Scientist: A phenylalanine on a short strand, flanked by a lysine and a proline, marks this site on the winged helix-turn-helix transcription repressor HrcA DNA-binding domain-containing protein from Bacillaceae. The binder is an antibody Fv.

The target sequence is: MSQQSKKQITEKDKNILKALCELYKEKQSGVGPSEIEQKVGRDKYDAAAYCNLSLKKLIEFNLVEKFPEGKYRPAEKE

The starting Fv is: VH: QITLKESGPTLVKPTQTLTLTCTVSGFSLTGYYVHWIRQPPGKALEWLGVIFTGRGTEYNAAFMSRLTITKDNSKNQVVLTMNNMDPVDTATYYCARSDQMKFLFDYWGQGTLVTVSS VL: DIQMTQSPSSLSASVGDRVTITCKASQDISKALAWYQQKPGKAPKLLIYDASDRQTGVPDRFSGSGYGTDFTFTISSLQPEDIATYFCQQYASTPLTFGQGTKLEIK

The two are predicted to dock like this:
């Protein structure tokens, strides 16, 4: 992992991943940051800012896949 | 040096299945995505699909009923399978890589021309 | 699907000329647009991304601009080695889509 000592999965990251997994199971399509924020109980207006760094980290850990539309889904296991 | 190279048959008969292999070097398939893109003669490029760093894929809806992309990370290979080939599928087929954030193609294979005819 | 309309389809210019190529997206793609150069028999080469950012190693004479639906690619002073086909690509949504290309020739 790049920058190993600086990059760990936090409880916030785990909560965001859990919400994403639940939403994806329900809709079976890519999930937006505002949907994740609403699921975890944050105000919709701040959705992108709240989730952005966590989603980027989760992508780097190969736990989340990103689509160009700004939608996300959990990565499929190998 | 980062490279991608397409290999497989250059002539396919209608209704047959095309299998192309993209062999990569200089980067890991666990850190980058690989896409398949084709260019029919004299026409615009067409994006076919992507395989993510795991087993996940996303396909262009126009092709998804006939298209499968798989990979073997240990062999540095990404495989395109396209069923039921037709003469309109005649094109140069490319594999290209992108990072995990933007579907931009910083490295491409040289391409392989696949002709579909009787 | 987002359609990319590129113009002109071909262009002939002299060494030293300023060359301008345009792409128009059928819907707002913000700045999610790239430009590629493809020489005959060769793989495409990424020149510009995010509408205006040059890829590492790309000469300063290549530039891009635009936001939303209207994008411009410019070669400020055409060089003999710039003979190629140039095309745009949007990456705002899947499926990714490409302009049909502009074939650039030297007079």
């Amino acid at each position: 992992m790049s920058q190993q000592s600086k990059k760990q999965i936090t409880e916030k990251d785990k909560n965001i991943l859990k919400a994403l997994c639940e939403l994806y199971k329900e809709k079976q399509s890519g999930v937006g940051p505002s949907e994740i924020e609403q699921k975890v109980g944050r105000d919709k207006y701040d959705a992108a800012a709240y989730c952005n760094l966590s989603l980027k980290k989760l992508i780097e850990f190969n736990l989340v896949e990103k689509f160009p539309e700004g939608k996300y889904r959990p990565a499929e296991k190998e | 040096q980062i490279t991608l190279k397409e290999s497989g048959p250059t002539l396919v008969k209608p209704t047959q299945t095309l299998t192309l292999t993209c062999t990569v070097s200089g980067f890991s398939l666990t850190g980058y995505y690989v896409h398949w893109i084709r260019q029919p003669p004299g026409k615009a490029l067409e994006w076919l699909g992507v395989i993510f760093t795991g087993r996940g894929t996303e396909y262009n809806a126009a092709f998804m009923s006939r298209l499968t992309i798989t990979k073997d990370n240990s062999k540095n290979q990404v495989v395109l399978t396209m069923n039921n080939m037709d003469p309109v599928d005649t094109a140069t087929y490319y594999c290209a890589r992108s990072d995990q954030m933007k579907f931009l193609f910083d490295y491409w294979g040289q391409g392989t021309l696949v002709t579909v005819s009787s | 699907d987002i359609q990319m309309t590129q113009s002109p389809s071909s262009l002939s210019a002299s060494v030293g000329d300023r060359v301008t190529i345009t792409c128009k997206a059928s819907q707002d793609i913000s700045k999610a647009l790239a430009w590629y150069q493809q020489k005959p028999g060769k793989a495409p080469k990424l020149l510009i991304y995010d509408a205006s950012d040059r890829q590492t190693g790309v000469p300063d004479r290549f530039s891009g601009s635009g936001y939303g639906t209207d994008f411009t690619f410019t070669i400020s002073s055409l060089q003999p080695e710039d003979i190629a086909t140039y095309f745009c690509q949007q990456y705002a949504s899947t499926p990714l889509t490409f302009g049909q290309g502009t074939k650039l020739e030297i007079k």

Colleague: The structures and binding effects are all computational predictions, with no experimental measurements behind them. Numbering is sequential along each chain. Binder residues carry VH or VL, and the rest are the target's.

Scientist: The first mutant changes VH Thr30 to Gln, VH Phe52 to Arg and VL Ser93 to Asp. The threonine's backbone hydrogen-bonds to Asn62, the phenylalanine lies against Glu65 and Phe67, and the serine touches Glu69. What happens?

Colleague: It is a predicted loss against the starting design, our baseline, and has no reliable pose. Removing an aromatic contact or placing an acid beside Glu69 could each hurt.

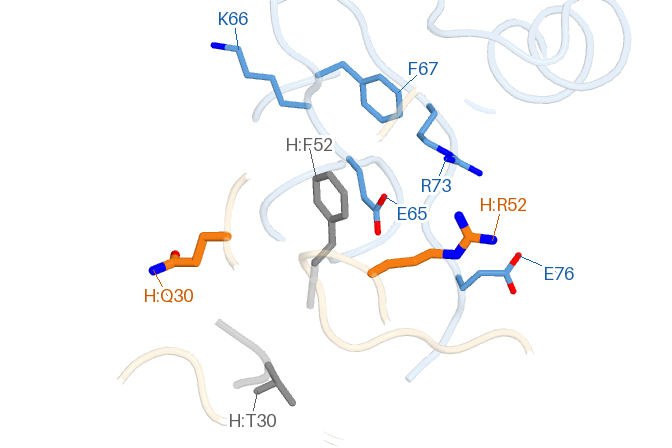
VH Phe52 to Arg and VH Thr30 to Gln, with old side chains gray, new ones orange, and target Glu65, Phe67, Arg73 and Glu76 blue. Here and below, any dashes link polar atoms that lie close in one sampled model; a bond that most other predictions lack is treated as absent in the text.

Scientist: VH Gln100, in CDR-H3, rests against Ile59. How does changing it to Pro fare?

Colleague: It underperforms in silico, and its placement is uncertain. Proline may restrict the loop while giving up reach toward the target helix.

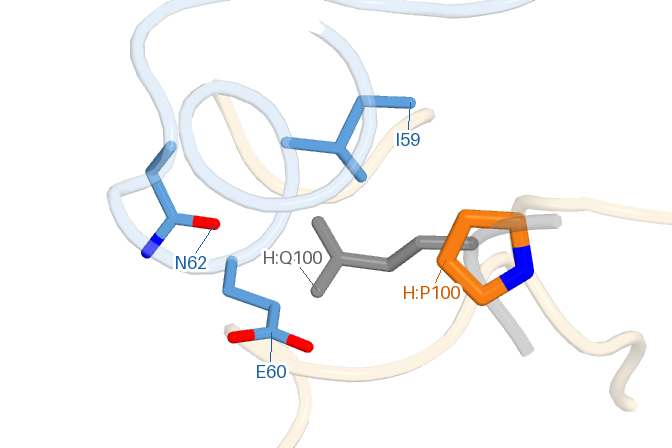
VH Gln100 to Pro, with target Ile59, Glu60 and Asn62.

Scientist: What about VH Tyr33 to Glu with VH Glu58 to Tyr? The tyrosine grazes Ile59, Glu65 and Lys66, while the glutamate touches Phe67 and forms a salt bridge with Arg73.

Colleague: The pair is computed to be unfavorable. A new acid near Glu65 might be repelled, but without a dependable structure, that is conjecture.

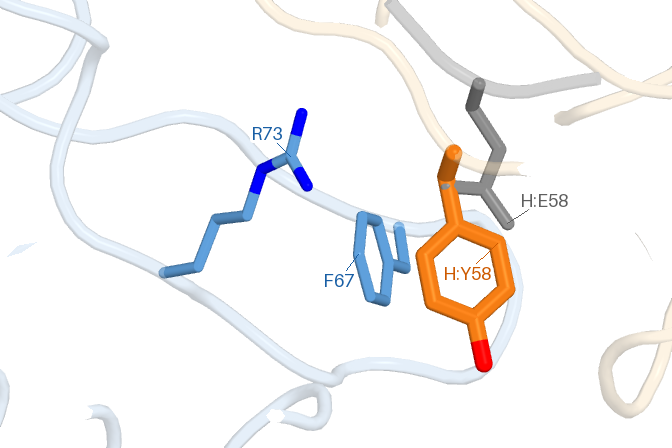
VH Glu58 to Tyr, with target Phe67 and Arg73.

Scientist: Take VH Thr57 to Trp, VL Ala92 to Phe and VL Thr94 to Asp. The first hydrogen-bonds through its backbone to Arg73, the others likewise to Glu69, and VL Thr94 also touches Pro68.

Colleague: The modelled interaction gets weaker, with no clear docking. Large rings may crowd these close backbone contacts, and aspartate may repel Glu69.

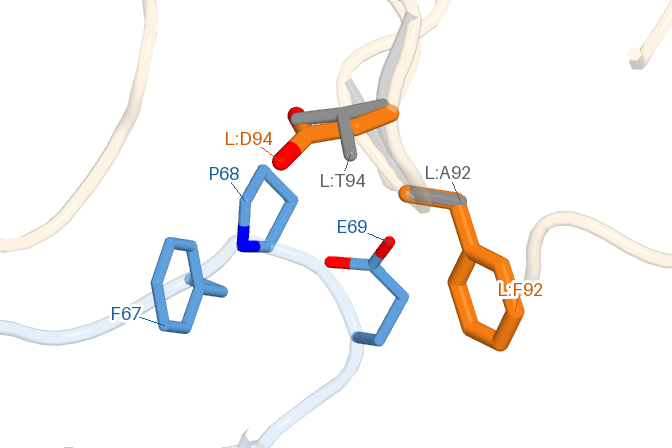
VL Thr94 to Asp and VL Ala92 to Phe, overlaid on the baseline pose by target Phe67, Pro68 and Glu69.

Scientist: Suppose VH Phe52 to Arg comes with VH Thr53 to Asn. That replaces the ring against Glu65 and Phe67, and a side chain hydrogen-bonded to Asn62.

Colleague: That gives a predicted loss, with the contacts unresolved. Both mutants containing this arginine fall behind, which casts suspicion on it without isolating it.

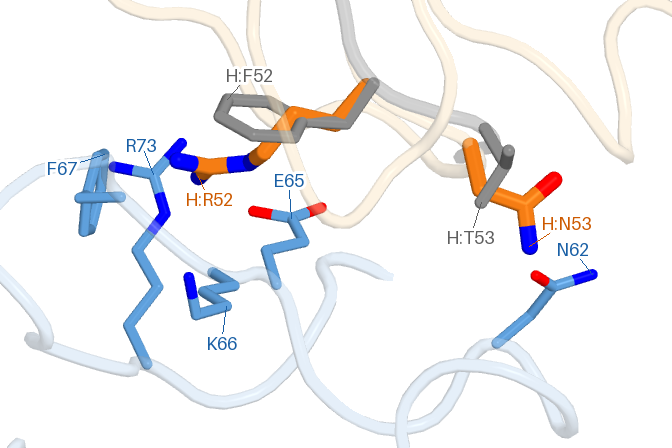
VH Phe52 to Arg and VH Thr53 to Asn, overlaid on the baseline pose by target Asn62, Glu65 and Phe67.

Scientist: VL Ala92 makes a backbone-to-backbone hydrogen bond with Glu69. What does changing it to Val do?

Colleague: The mutant underperforms in silico and has no trustworthy pose. A branched side chain may make it harder for the backbones to meet.

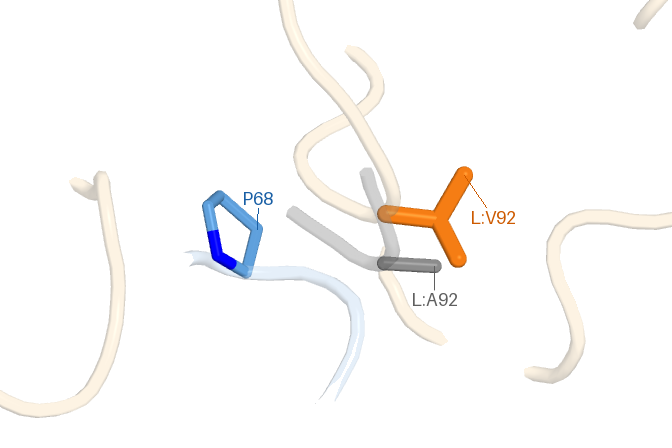
VL Ala92 to Val, with target Pro68.

Scientist: And VH Gly54 to Phe, where the glycine just brushes Glu76?

Colleague: It is computed to be unfavorable, leaving the geometry unclear. This CDR-H2 turn may need glycine's flexibility or lack room for a ring.

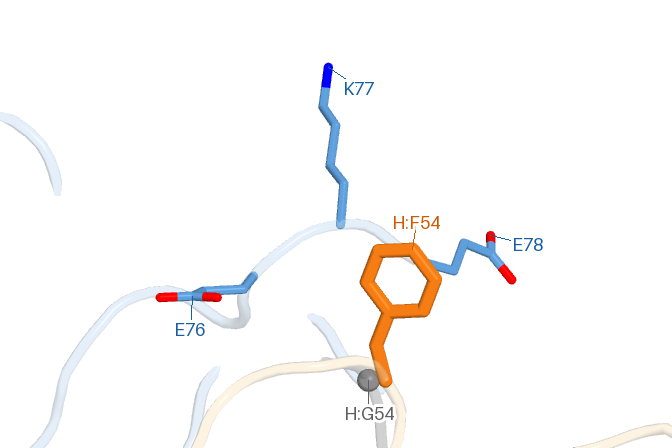
VH Gly54 to Phe, overlaid on the baseline pose by target Glu76, Lys77 and Glu78.

Scientist: Consider VH Tyr33 to Phe with VL Ala92 to Ser. The tyrosine skims Ile59, Glu65 and Lys66, and the alanine has its backbone bond to Glu69.

Colleague: The modelled interaction gets weaker, so the starting design remains the baseline. One hydroxyl goes and another arrives, but no reliable contacts explain the result.

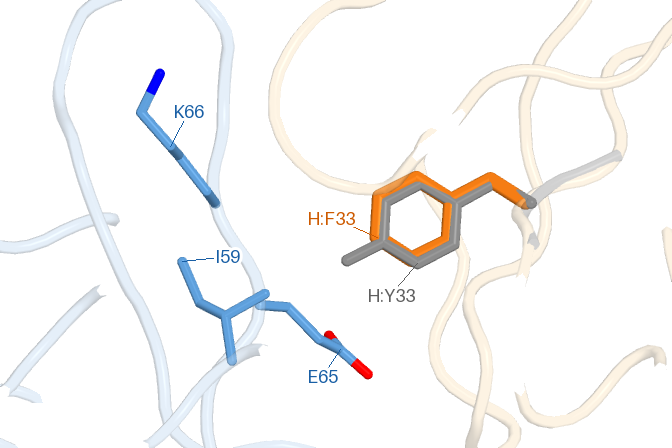
VH Tyr33 to Phe, overlaid on the baseline pose by target Ile59, Glu65 and Lys66.

Scientist: VH Phe103, in CDR-H3, sits against Pro68. What comes of changing it to Trp?

Colleague: A large predicted gain, and this mutant becomes the baseline. Tryptophan keeps Pro68, extends onto Phe67 and hydrogen-bonds to the Lys66 backbone. The likely advantage is a broader ring with an NH donor, which phenylalanine lacks.

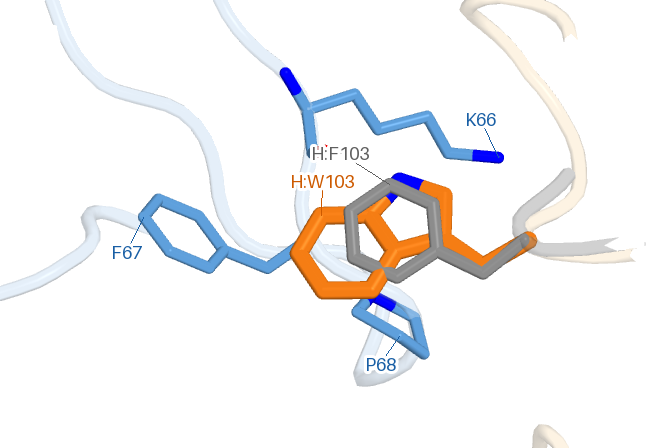
VH Phe103 to Trp, with target Lys66, Phe67 and Pro68.

Scientist: On that baseline, how about VH Thr53 to Gln? The threonine hydrogen-bonds to Asn62.

Colleague: It underperforms in silico and is dropped. Glutamine keeps Asn62 and adds a bond to the Ile59 backbone. However, VH Arg55 loses its hydrogen bonds to the Glu76 and Lys77 backbones, and VH Asn73 loses its bond to Glu78. The longer side chain may shift the loop, costing more than it adds.

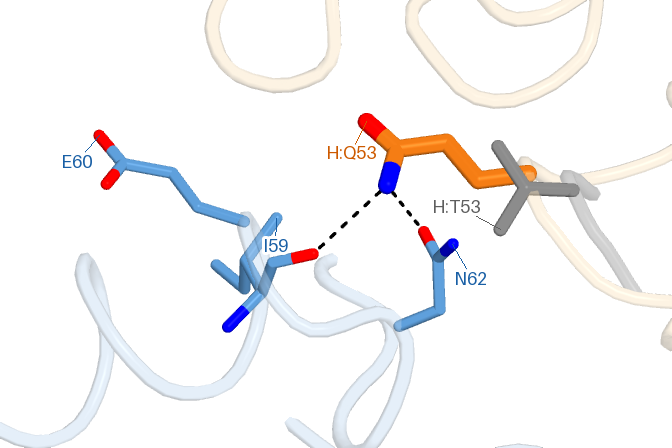
VH Thr53 to Gln, with target Ile59, Glu60 and Asn62.

Scientist: Next come VH Glu58 to Lys, VH Gln100 to Lys and VH Met101 to Leu. The glutamate meets Phe67 and Arg73, and the glutamine Ile59. The methionine touches Ile59 and Lys66, bonding to the latter through its backbone.

Colleague: The modelled interaction gets stronger, and all three enter the baseline. VH Lys58 keeps Phe67 but gives up the salt bridge. VH Leu101 lies against Lys56 and Ile59, without the Lys66 bond. VH Lys100 still touches Ile59 and hydrogen-bonds to Asn62 and the Ile59 and Glu60 backbones, while VH Thr53 settles against Asn62. Lysine's amine plausibly suits the carbonyls at a helix end, though the gain belongs to the set.

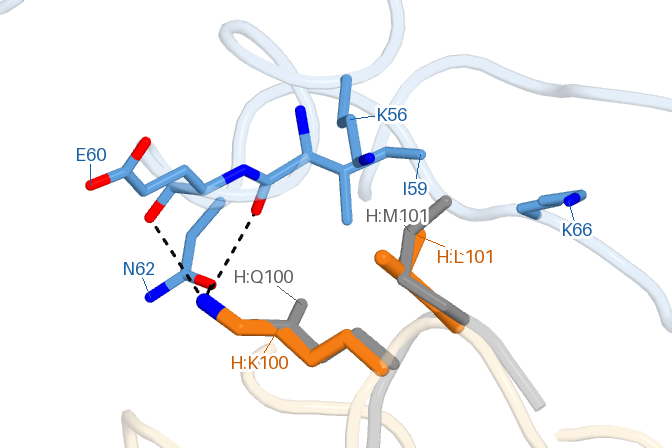
VH Gln100 to Lys and VH Met101 to Leu, with target Lys56, Ile59, Glu60, Asn62 and Lys66.

Scientist: VL Leu96 makes only glancing contact with Pro68. What if it becomes Gly?

Colleague: The predicted loss is large, and no pose is convincing. So faint a contact hardly explains that, but leucine may support the neighboring loops.

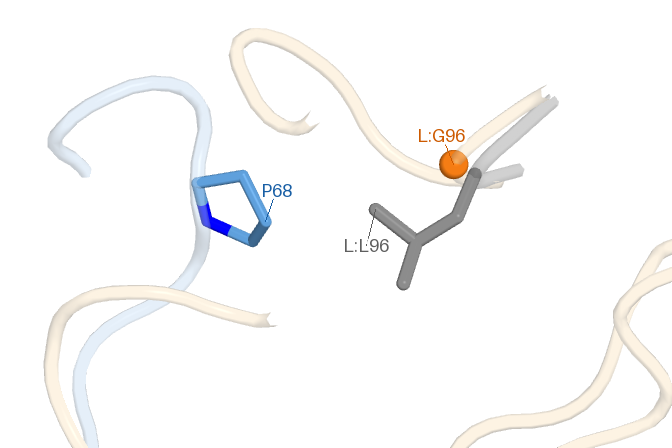
VL Leu96 to Gly, overlaid on the baseline pose by target Pro68.

Scientist: What about VH Lys100 to Asn, given the lysine's bonds to Ile59, Glu60 and Asn62?

Colleague: It is computed to be strongly unfavorable, with uncertain placement. Being shorter and neutral, asparagine probably cannot reproduce that network.

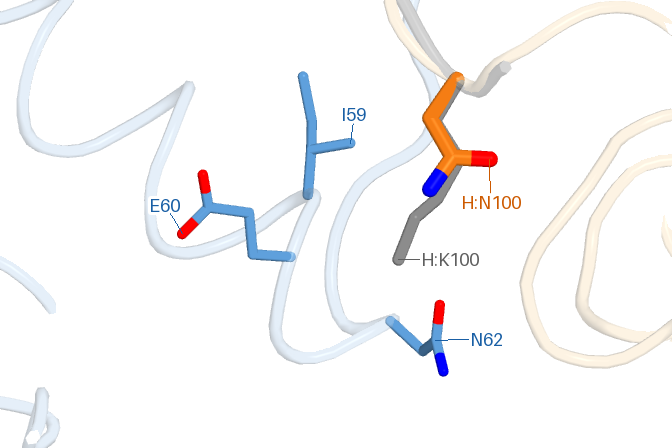
VH Lys100 to Asn, with target Ile59, Glu60 and Asn62.

Scientist: Now VL Ala92 to Gly with VL Thr94 to Pro. In this baseline the alanine only grazes Pro68 and Glu69. The threonine touches Pro68 and bonds to Glu69 through backbone and side chain.

Colleague: The modelled interaction gets much weaker, and the new contacts are unknown. Proline has neither a backbone NH nor a hydroxyl to offer Glu69, and glycine may loosen the loop.

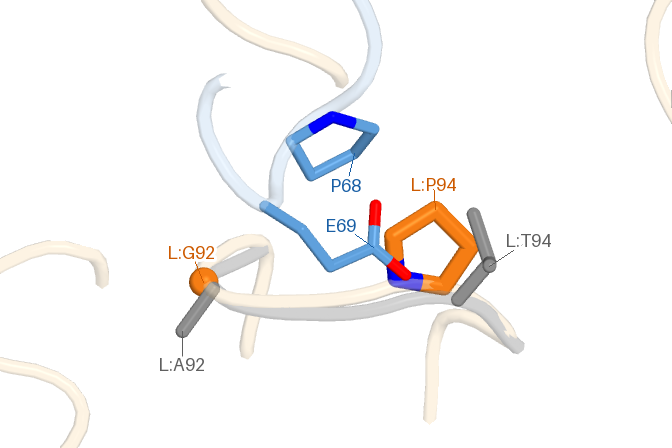
VL Thr94 to Pro and VL Ala92 to Gly, overlaid on the baseline pose by target Pro68 and Glu69.

Scientist: How do VH Tyr33 to Arg and VH Phe52 to Leu fare together? The tyrosine brushes Glu65 and Lys66, and the phenylalanine covers Glu65 and Phe67.

Colleague: They underperform badly in silico, without a settled pose. Leucine may be a poor substitute for a flat ring, or arginine may sit badly near Lys66.

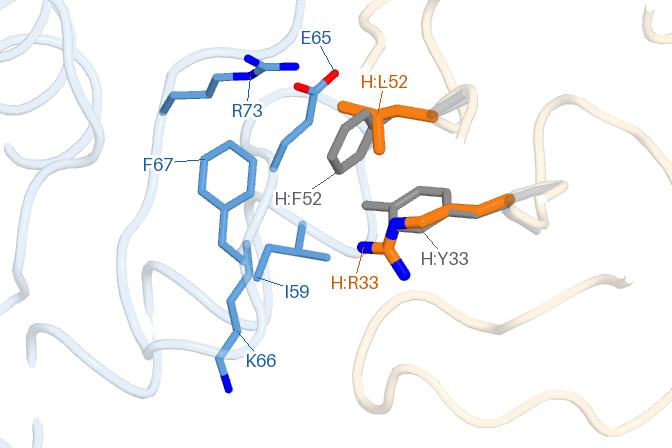
VH Phe52 to Leu and VH Tyr33 to Arg, overlaid on the baseline pose by target Glu65, Lys66 and Phe67.

Scientist: And VH Tyr33 to Leu with VL Tyr91 to Leu? The first tyrosine skims Glu65 and Lys66, the second Pro68.

Colleague: This mutant outperforms the baseline in silico and replaces it. VH Leu33 makes no steady target contact, and VL Leu91 only grazes Pro68. Yet hydrogen bonds that had lapsed return, from VH Trp103 to the Lys66 backbone and between the VL Ala92 and Glu69 backbones. The smaller side chains may help indirectly by letting their neighbors settle.

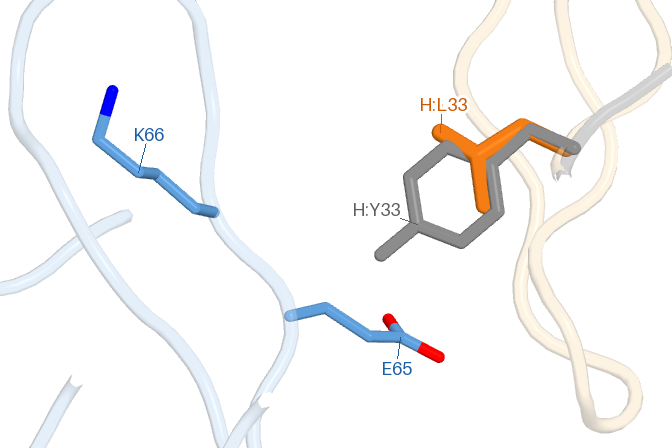
VH Tyr33 to Leu, with target Glu65 and Lys66.

Scientist: VH Trp103 spans Phe67 and Pro68 and bonds to the Lys66 backbone. What does changing it to Tyr give?

Colleague: A large predicted loss, with no dependable structure. Tyrosine can donate a hydrogen bond, but probably from the wrong place, and like phenylalanine it has a smaller ring.

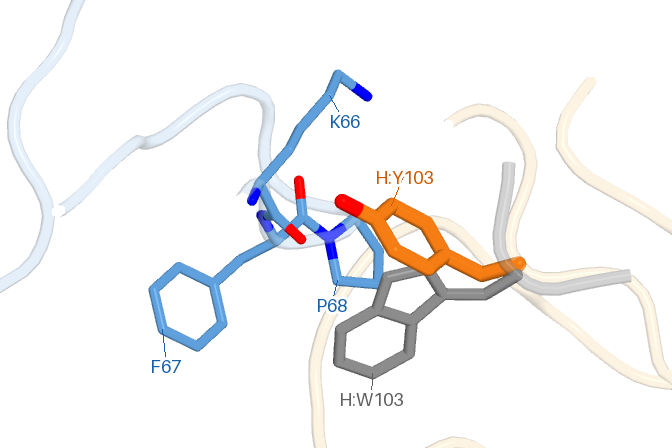
VH Trp103 to Tyr, overlaid on the baseline pose by target Lys66, Phe67 and Pro68.

Scientist: What about VH Leu101 to Glu? The leucine touches Lys56 and Ile59, and its backbone now bonds to Lys66.

Colleague: The modelled interaction is essentially unchanged, so leucine stays. Glutamate forms salt bridges with Lys56 and Lys66 and rests against Ile59 and Lys66, but lacks the backbone bond. The cost of stripping water from those charges may cancel their attraction.

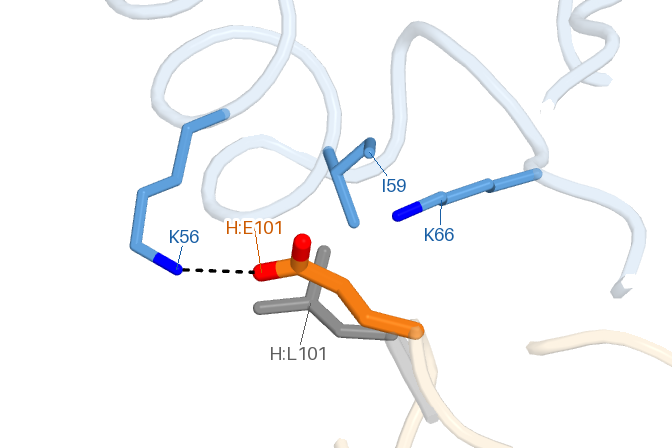
VH Leu101 to Glu, with target Lys56, Ile59 and Lys66.

Scientist: Which design ranks highest overall?

Colleague: The one carrying VH Leu33, VH Lys58, VH Lys100, VH Leu101, VH Trp103 and VL Leu91. It shows a large predicted gain over the start, with a confidently modelled interface.

Its sequence is: VH: QITLKESGPTLVKPTQTLTLTCTVSGFSLTGYLVHWIRQPPGKALEWLGVIFTGRGTKYNAAFMSRLTITKDNSKNQVVLTMNNMDPVDTATYYCARSDKLKWLFDYWGQGTLVTVSS VL: DIQMTQSPSSLSASVGDRVTITCKASQDISKALAWYQQKPGKAPKLLIYDASDRQTGVPDRFSGSGYGTDFTFTISSLQPEDIATYFCQQLASTPLTFGQGTKLEIK

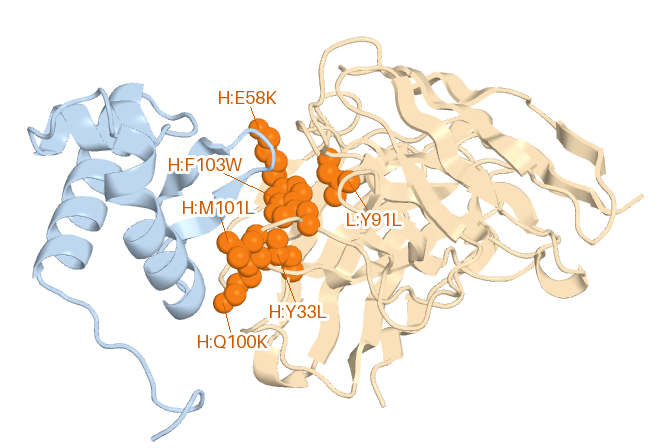
The whole final complex, with the target pale blue, the binder pale orange and side chains that differ from the start as orange spheres.

Scientist: So what does this target want from a binder?

Colleague: The predictions favor aromatic cover around Phe67 and hydrogen bonds to the target's backbone. The clearest preferences are VH Trp103, a broad ring with a donor for Lys66, and VH Lys100, a long positive side chain reaching Ile59, Glu60 and Asn62. VH Phe52 against Phe67 and VL Thr94 bonding to Glu69 also look worth keeping, though neither is varied alone. VH position 101 accepts leucine or glutamate, the Arg73 salt bridge appears dispensable, and VH Leu33 and VL Leu91 are favored as a pair.

The predictions argue against enlarging VH Thr53, VH Gly54 or VL Ala92, putting proline in the contact loops, or reducing VL Leu96 to glycine. A residue with little target contact can still matter, and an added hydrogen bond may not pay if it displaces others.